# Mutating a minibinder against a Burkholderia metallica DUF6678 protein

A tryptophan on a strand is the landmark of this site, which also takes in a helix and several loops. The target is a DUF6678 family protein from Burkholderia metallica, possibly one domain of it, and the binder is an 81-residue miniprotein.

Target sequence: MADALPRGIDKAKIRSQAQKKFAGSLANDTKWNELISFMRGLDGWRPSYRSKWINGHVSGWDVEWFYHLPFPFVGVEWMDLGLREQASVRHEVIDHSTLVLSKLAEIGFEFEVRGDVARIWGYAPKSYEDFPRDDFSGA

Starting binder: QSELERALTRFLRNIIGVDDDRIIRSIVENALFFYSIYVDDDDDDDDDADIDILFNFFSNKYPGFFNDEDIFERFLDIFRQ

Backbone model:
Amino acid sequence: MADALPRGIDKAKIRSQAQKKFAGSLANDTKWNELISFMRGLDGWRPSYRSKWINGHVSGWDVEWFYHLPFPFVGVEWMDLGLREQASVRHEVIDHSTLVLSKLAEIGFEFEVRGDVARIWGYAPKSYEDFPRDDFSGA
Amino acid sequence: QSELERALTRFLRNIIGVDDDRIIRSIVENALFFYSIYVDDDDDDDDDADIDILFNFFSNKYPGFFNDEDIFERFLDIFRQ
């Protein structure tokens, strides 16, 4: 579950830190739980994903939707989903965009699509002018 | 931060005996995140309860690697160096 925590972790502290950094929450545990349940129920293929956490860390890409997820999701600024599958046959790419994007919209996520990646927003940035370019700026 | 990550990695590999780089990376990522939220914040509760909470979290998430709270406290002490 998106809110699954071992005993005693107080999500309020994580939420408080997020409120200092971001303009507002765009997701909640219900939406993340619906996504996780959907992805776990897929047969044959699941999107790859990576996430940015509210401390600024960006994870690597992963395909495991059970134990590697960035719990608790209240600490996730955004999650990227890979929309295309490279089939074992050379040069054949299977586009799962219709399946994945329709589910994101049904759940009610705020997301944007760039190429073969969907970015799901957990929080709104405080400056919308920096919204499209926050992922690679170094110090 | 890069030096902190290397020190945490060395402890996991050499003291705790984690031999899977993906598990090491996961532990380091979570340690950096949760330490900043629960230990480094002097505005909230300042007792040993936060250390106990983190020990239980890491013990449950990474079974077999954090069996001893004293070892876990030594792991967290790396953040203060």
């Amino acid at each position: 579950m998106a809110d699954a925590l071992p005993r005693g972790i107080d999500k309020a502290k994580i939420r408080s830190q997020a409120q200092k950094k971001f303009a507002g929450s765009l997701a909640n545990d219900t939406k993340w739980n619906e996504l996780i349940s959907f992805m776990r129920g897929l047969d044959g293929w699941r999107p790859s994903y990576r996430s940015k956490w509210i401390n600024g860390h960006v994870s690597g890409w992963d395909v495991e939707w059970f134990y590697h997820l960035p719990f608790p999701f209240v600490g996730v600024e955004w999650m990227d989903l890979g929309l295309r599958e490279q089939a074992s046959v050379r040069h054949e790419v299977i586009d799962h965009s219709t399946l994945v994007l329709s589910k994101l919209a049904e759940i009610g996520f705020e997301f944007e699509v760039r190429g073969d990646v969907a970015r799901i927003w957990g929080y709104a940035p405080k400056s919308y002018e920096d919204f499209p370019r926050d992922d690679f700026s170094g110090a | 931060q890069s030096e902190l990550e290397r020190a945490l990695t060395r402890f996991l590999r050499n003291i705790i005996g984690v031999d899977d780089d993906r598990i090491i990376r996961s532990i380091v990522e979570n340690a950096l995140f949760f330490y900043s939220i629960y230990v480094d914040d002097d505005d909230d509760d300042d007792d040993d309860a936060d250390i106990d909470i983190l020990f239980n979290f890491f013990s449950n998430k990474y079974p077999g690697f954090f069996n001893d709270e004293d070892i876990f406290e030594r792991f967290l002490d790396i953040f203060r160096q």

All structures here are computed, and every statement about binding is a prediction drawn from a modeled interface, not a measurement.

At the start, the binder's second helix lays Phe33 against target Ile14, Trp53, Ile54 and Asn55, and Phe34 against target Ile9 and Pro72. Its third helix meets target Pro6, Gly8 and Ile9. Each mutant carries two binder mutations and is compared with the parent, the best design so far.

## Asparagine in place of Asp42, isoleucine in place of Lys61

Predicted binding is essentially unchanged, so the parent stays. Binder loop position 42 has no lasting contact in either form. Lys61 only grazes target Tyr67 and Leu69, whereas isoleucine rests on target Pro6 and Phe71. Binder Tyr38 loses some packing, which may offset that new nonpolar contact.

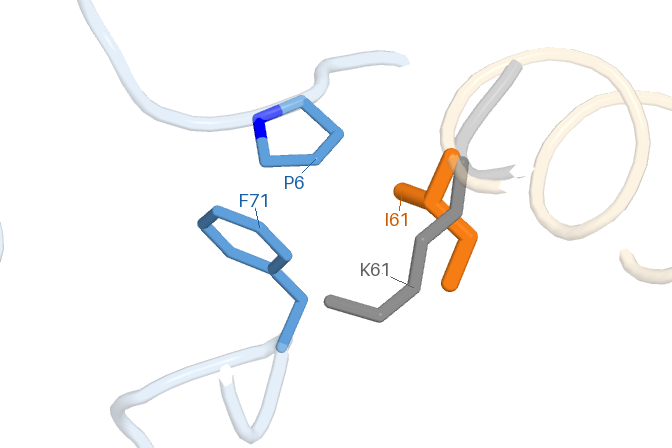
Isoleucine (orange) in place of Lys61 (gray), with target Pro6 and Phe71 (blue) and the old binder laid onto the new pose. These views use one predicted model apiece and draw its polar contacts as dashes; the discussion ignores those that don't recur across predictions.

## Tryptophan in place of Phe57, glutamate in place of Asn60

This pair is expected to enhance affinity and is carried forward. On the third helix, tryptophan keeps phenylalanine's contacts with target Pro6 and Ile9 and adds Leu5. Glutamate lies against target Pro6, where asparagine only brushed Arg7. Either mutation could help by covering more of this loop.

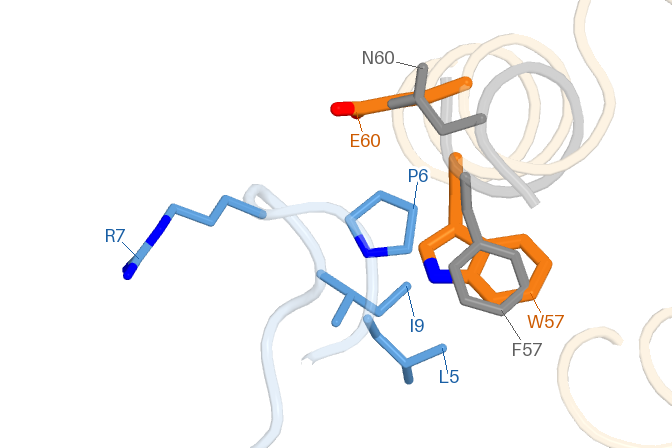
Tryptophan and glutamate in place of Phe57 and Asn60, with target Leu5, Pro6, Arg7 and Ile9.

## Methionine in place of Tyr38, isoleucine in place of Lys61

The mutant is expected to be a stronger binder and becomes the parent. Tyr38 touched target Ile9, Lys13 and Ile14 and hydrogen-bonded to the Asp10 backbone; methionine makes no stable contact. Ile61 meets target Phe71.

The binder also shifts, so that its Arg22 forms a salt bridge with target Asp62, while its Asn30 and Ser36 hydrogen-bond to the target's Phe71 backbone and Asn55, respectively. Removing the bulky tyrosine may permit a better overall fit.

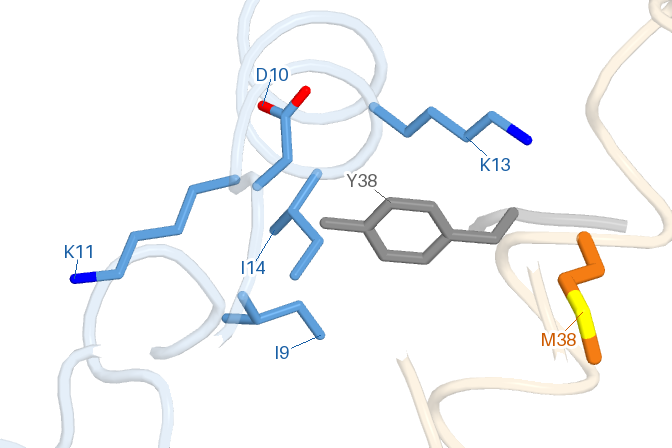
Methionine in place of Tyr38, with target Ile9, Asp10, Lys13 and Ile14.

## Alanine in place of Asp41, glutamine in place of Ile53

These mutations are predicted to improve binding, and both are kept. Alanine still touches target Lys13 but gives up aspartate's salt bridge. Ile53 scarcely reached target Gly8, whereas glutamine lies along target Ile9 and Asp10 and hydrogen-bonds to the latter's backbone. An amide suits an exposed backbone, though its contribution is not isolated.

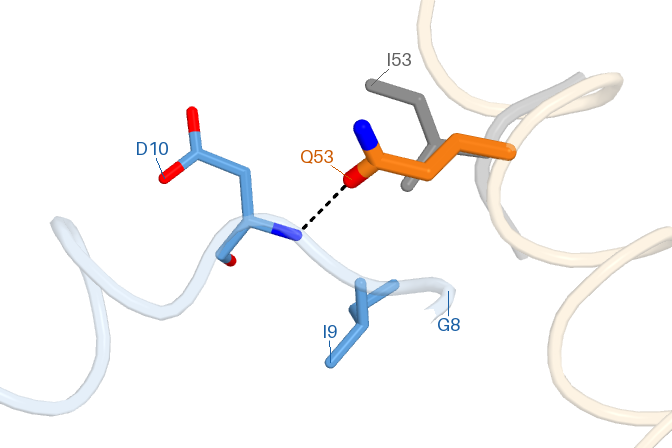
Glutamine in place of Ile53, with target Gly8, Ile9 and Asp10.

## Tryptophan in place of Glu60, valine in place of Tyr62

A much weaker binder is expected, and the parent stands. The mutant cannot be placed reliably on the target. In the parent, Glu60 hydrogen-bonds to the backbone of target Arg7 and Gly8, while Tyr62 only skims target Tyr67. Tryptophan cannot accept hydrogen bonds as a carboxylate does, which is one plausible cause.

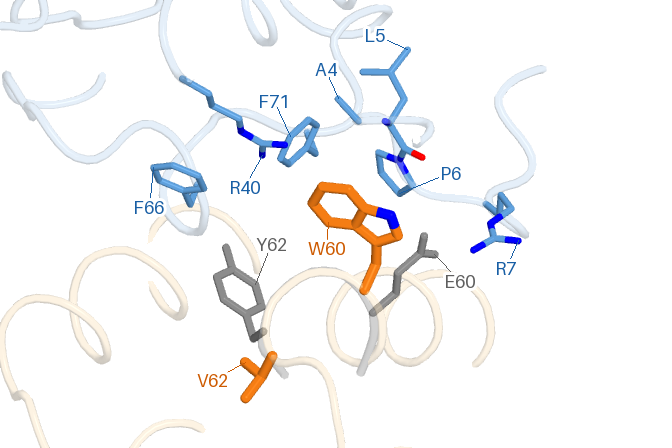
Tryptophan and valine in place of Glu60 and Tyr62, with target Pro6, Arg7, Phe66 and Phe71.

## Lysine in place of Ser36, tryptophan in place of Leu54

This pair is expected to reduce affinity sharply and is dropped. Ser36 loses its hydrogen bond to target Asn55, and Leu54 its faint contact with target Ile9. Neither larger replacement finds a steady partner, so the mutant appears to trade a short polar link for unused bulk.

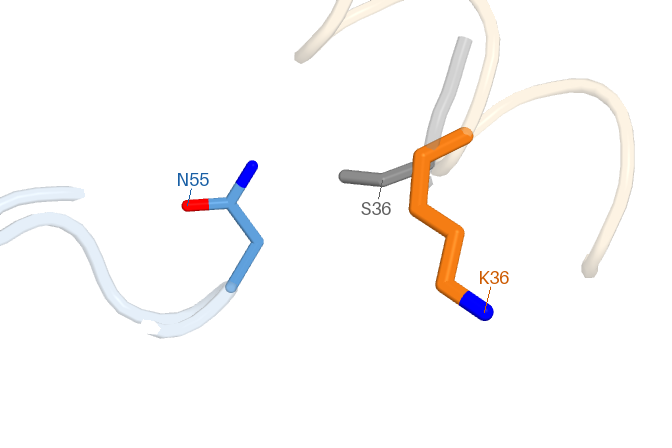
Lysine in place of Ser36, with target Asn55.

## Tyrosine in place of Arg25, aspartate in place of Glu60

The mutations are predicted to impair binding severely, and neither is kept. No dependable complex emerges, leaving only the parent's contacts as clues. Tyrosine cannot reproduce the salt bridge from Arg25 to target Asp62. Aspartate keeps the charge of Glu60 but is one carbon shorter and may not reach the target backbone.

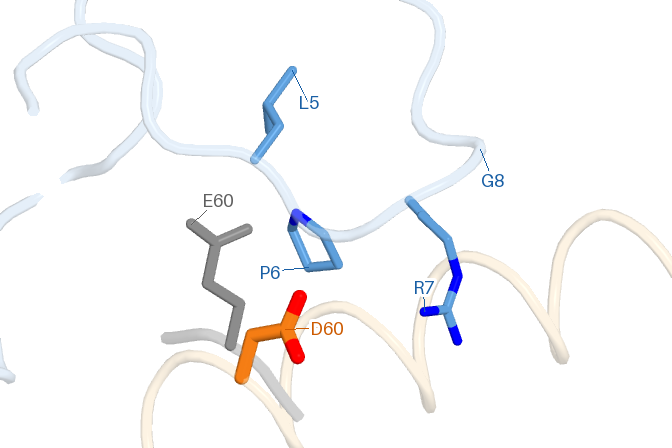
Aspartate in place of Glu60, with target Pro6, Arg7 and Gly8.

## Histidine in place of Ser36, isoleucine in place of Trp57

This mutant is expected to be a far weaker binder and is set aside. Its position on the target is uncertain. The parent's Trp57 spans target Pro6, Gly8, Ile9, Phe71 and Pro72, a surface probably too broad for isoleucine. Histidine may also fit poorly where serine bonds to target Asn55.

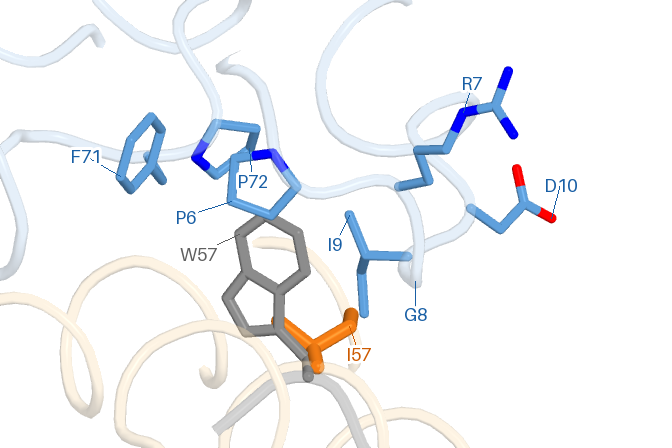
Isoleucine in place of Trp57, laid onto the parent's pose, with target Pro6, Ile9, Phe71 and Pro72.

## Tyrosine in place of Asn30, glutamine in place of Asp44

A large reduction in affinity is expected, so the parent remains. Like Asn30, tyrosine bonds to the backbone of target Phe71, and it adds packing there and a bond to the target's Leu69 backbone. Binder position 44 stays out of contact. However, binder Arg22 loses target Asp62 and His68, and binder Phe34 loses target Ile14. The larger ring may gain locally while disturbing the wider fit.

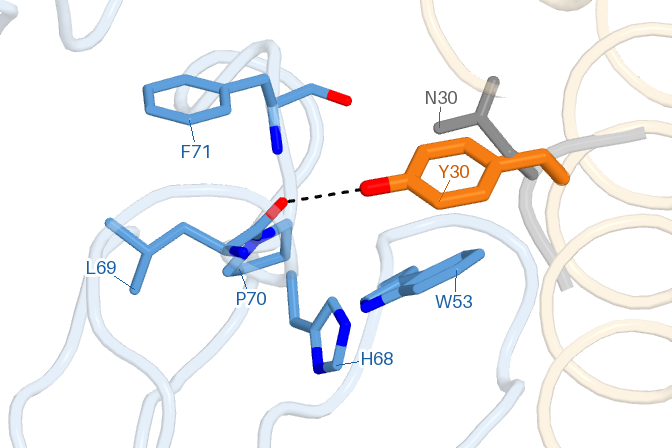
Tyrosine in place of Asn30, with target His68, Leu69 and Phe71.

## Serine in place of both Arg22 and Phe33

Together these are predicted to impair binding, and the mutant is discarded. Ser22 gives up arginine's contacts with target Asp62 and His68. Ser33 keeps target Trp53 but loses Ile14, Ile54 and Asn55. The binder shifts and makes new hydrogen bonds to target Gly60 and Asp62, which apparently do not repay the losses.

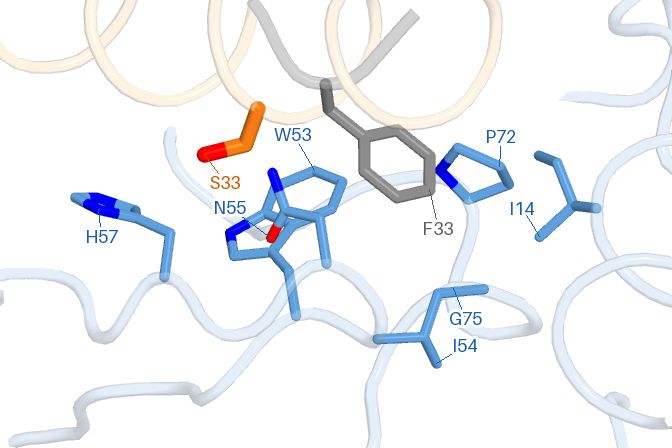
Serine in place of Phe33, with target Ile14, Trp53, Ile54 and Asn55.

## Asparagine in place of Ser26, proline in place of Ile61

The expected result is a much weaker binder, and the parent is retained. The modeled complex is too uncertain to read. In the parent, Ser26 lightly touches target Tyr67 and His68, and Ile61 sits against target Pro6 and Phe71. Proline lacks the backbone hydrogen that helices use and could distort the end of the third helix.

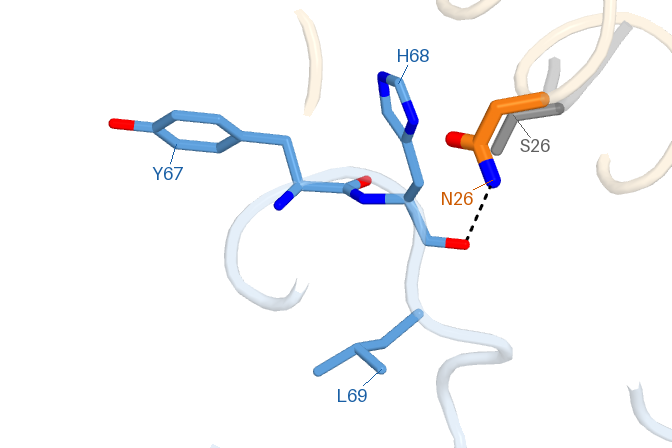
Asparagine in place of Ser26, with target Tyr67, His68 and Leu69.

## Serine in place of Arg22, glutamate in place of Asp40

This combination is expected to enhance affinity and becomes the parent. The contacts do not explain why: glutamate touches target Gln17 as aspartate did, while the salt bridges from binder Arg22 to target Asp62 and from binder Asp50 to target Lys13 disappear. Since Ser22 is tolerated here, losing Phe33 is the likelier problem in the earlier double-serine mutant.

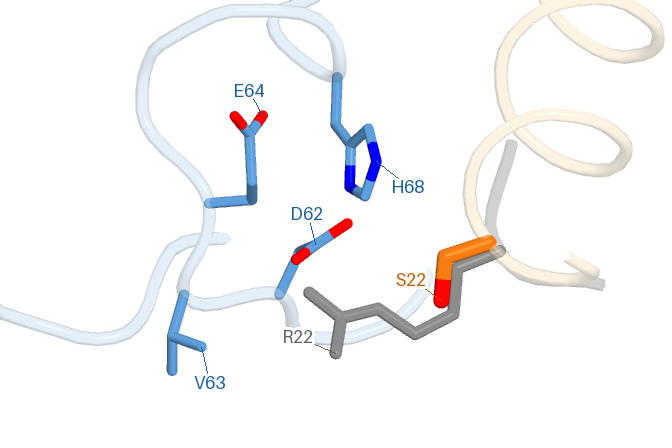
Serine in place of Arg22, with target Asp62 and His68.

## Asparagine in place of Phe33, aspartate in place of Asn67

These mutations are predicted to impair binding greatly and are not kept. Asn33 touches target Trp53 and His57 and hydrogen-bonds to Asn55, but loses phenylalanine's contacts with target Ile14 and Ile54. Binder loop position 67 has no stable partner either way. A hydrogen bond seems a poor exchange for covering this hydrophobic patch.

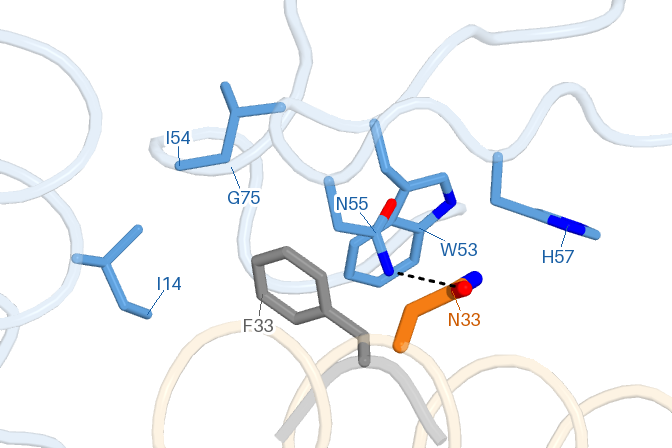
Asparagine in place of Phe33, with target Ile14, Trp53, Ile54 and Asn55.

## Asparagine in place of Phe33, histidine in place of Trp57

A far weaker binder is expected, leaving the parent unchanged. Asn33 again gives up both target isoleucines. The binder's new histidine keeps most of tryptophan's partners, loses target Gly8 and bonds to the backbone of target Phe71. Its own effect is unclear, because Asn33 could account for the decline.

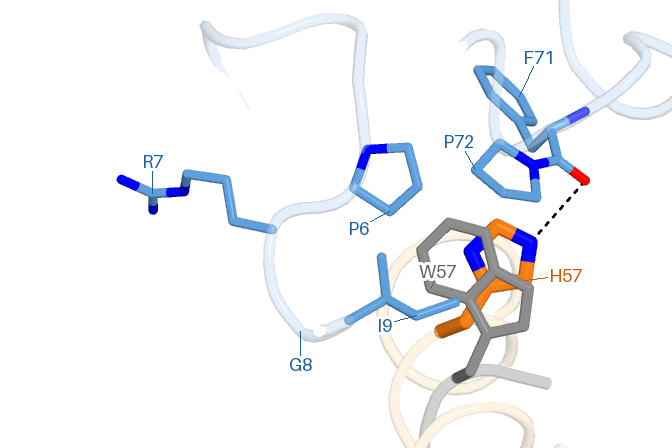
Histidine in place of Trp57, with target Pro6, Ile9, Phe71 and Pro72.

## Lysine in place of Asn30, asparagine in place of Phe33

The pair is expected to reduce affinity steeply and is dropped. Lys30 rests on target His68 without asparagine's bond to the Phe71 backbone, and Asn33 behaves as before. The binder shifts, separating its Ser36 from target Asn55. Three Asn33 mutants with different second mutations now share a large predicted loss, which points to the missing phenyl ring.

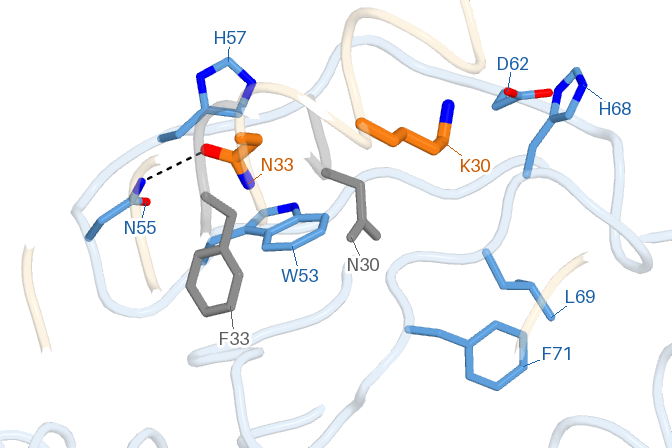
Lysine and asparagine in place of Asn30 and Phe33, with target Trp53, Asn55, His68 and Phe71.

## Glutamate in place of Ile37, arginine in place of Glu60

Binding is predicted to be badly impaired, so the parent stays. No trustworthy arrangement is found for the mutant. The parent's Ile37 nestles against target Lys13, Ile14 and Gln17, where burying a charge could be costly. Arginine, a hydrogen-bond donor, is unlikely to replace Glu60 as an acceptor for the target backbone.

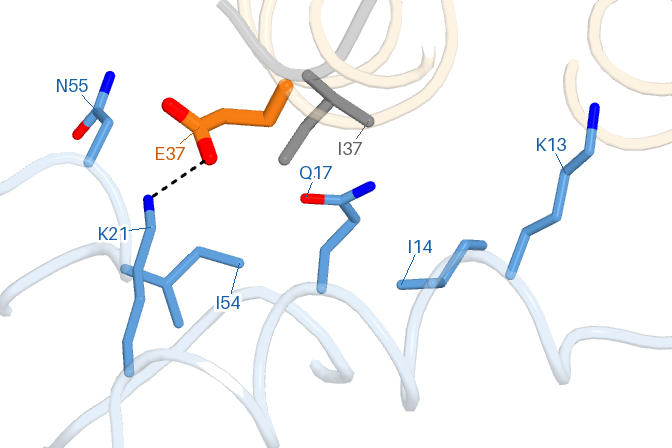
Glutamate in place of Ile37, with target Lys13, Ile14 and Gln17.

## Tryptophan in place of Asp50, valine in place of Trp57

This mutant is expected to be a weaker binder and is not carried forward. Trp50 leans on target Lys13, which aspartate hardly reached. Val57 keeps target Pro6, Ile9 and Phe71 but loses Gly8 and Pro72, and binder Glu60 loses its bond to target Gly8. Valine probably fills the space between the target loops less well.

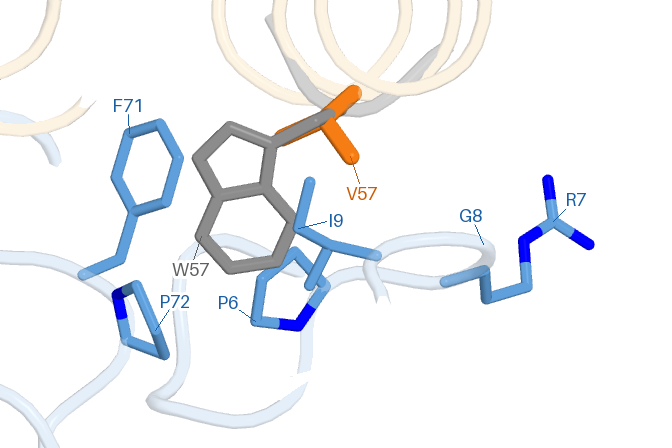
Valine in place of Trp57, with target Pro6, Gly8, Ile9, Phe71 and Pro72.

## Valine in place of Ile37, tyrosine in place of Gln53

Reduced affinity is expected, and the parent stands. Valine preserves isoleucine's contacts with target Lys13 and Ile14 and its backbone hydrogen bond to Gln17, but loses the packing on Gln17. Gln53 now touches only target Ile9, and tyrosine adds packing and a backbone bond at target Asp10. Shortening Ile37 may outweigh that gain, though the effects cannot be separated.

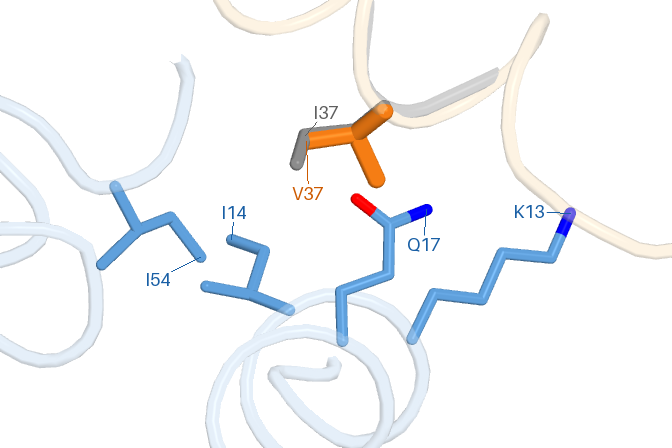
Valine in place of Ile37, with target Lys13, Ile14 and Gln17.

## Threonine in place of Ser26, asparagine in place of Ser36

These mutations are predicted to impair binding severely, and neither is kept. The mutant has no reliable placement. In the parent, Ser26 sits against target His68 and Ser36 bonds to target Asn55. One or both positions may lack room for even a slightly larger side chain.

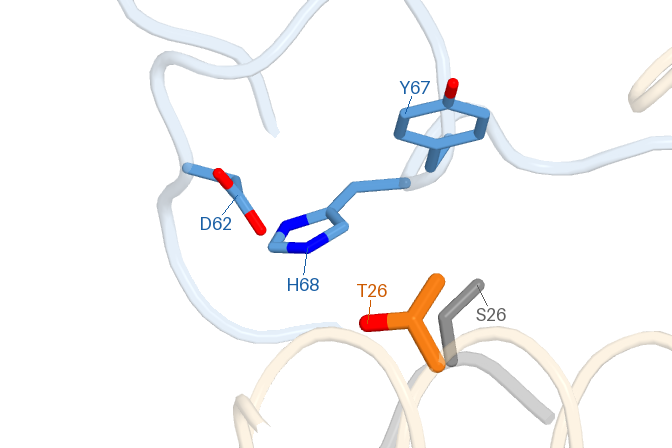
Threonine in place of Ser26, with target Asp62, Tyr67 and His68.

## The final design and what this target wants

The best design is the mutant that adds Ser22 and Glu40 to the inherited Met38, Ala41, Gln53, Trp57, Glu60 and Ile61. Its interface is modeled with confidence, and it is expected to be a far stronger binder than the starting design.

Final binder: QSELERALTRFLRNIIGVDDDSIIRSIVENALFFYSIMVEADDDDDDDADIDQLFNWFSEIYPGFFNDEDIFERFLDIFRQ

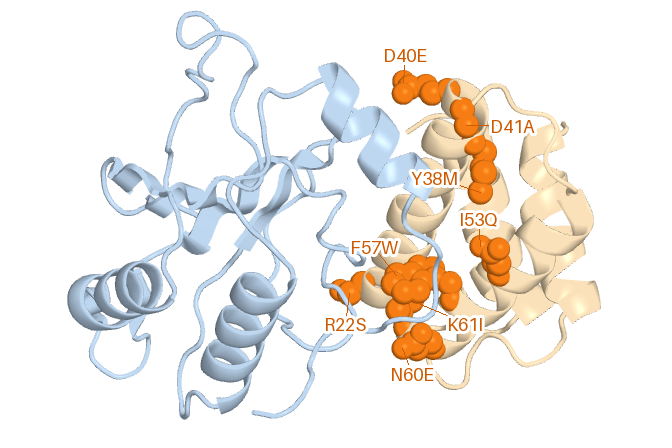
The final complex, with the target pale blue, the binder pale orange and side chains that differ from the start as orange spheres.

The predictions favor a hydrophobic center built from two binder helices. On the second, Phe33 covers the patch around target Trp53, Phe34 meets target Ile9, Ile14 and Pro72, and Ile37 fits against the target helix. On the third, a broad aromatic at position 57 bridges the target loops bearing Pro6 and Phe71, with nonpolar Ile61 alongside.

Around that center, they favor polar side chains of the right length: binder Glu60 for the backbone of target Arg7 and Gly8, Asn30 for the backbone of target Phe71, Ser36 for target Asn55, and Arg25 for target Asp62.

They disfavor small polar residues at binder position 33, smaller side chains at 37 or 57, larger ones at 26, 30 or 36, replacement of Glu60, and proline at 61. Because mutations come in pairs, these preferences are inferences, firmest where several mutants agree, as at 33, 36, 57 and 60. An added hydrogen bond is no assurance of better predicted binding, especially when it comes at the cost of central packing.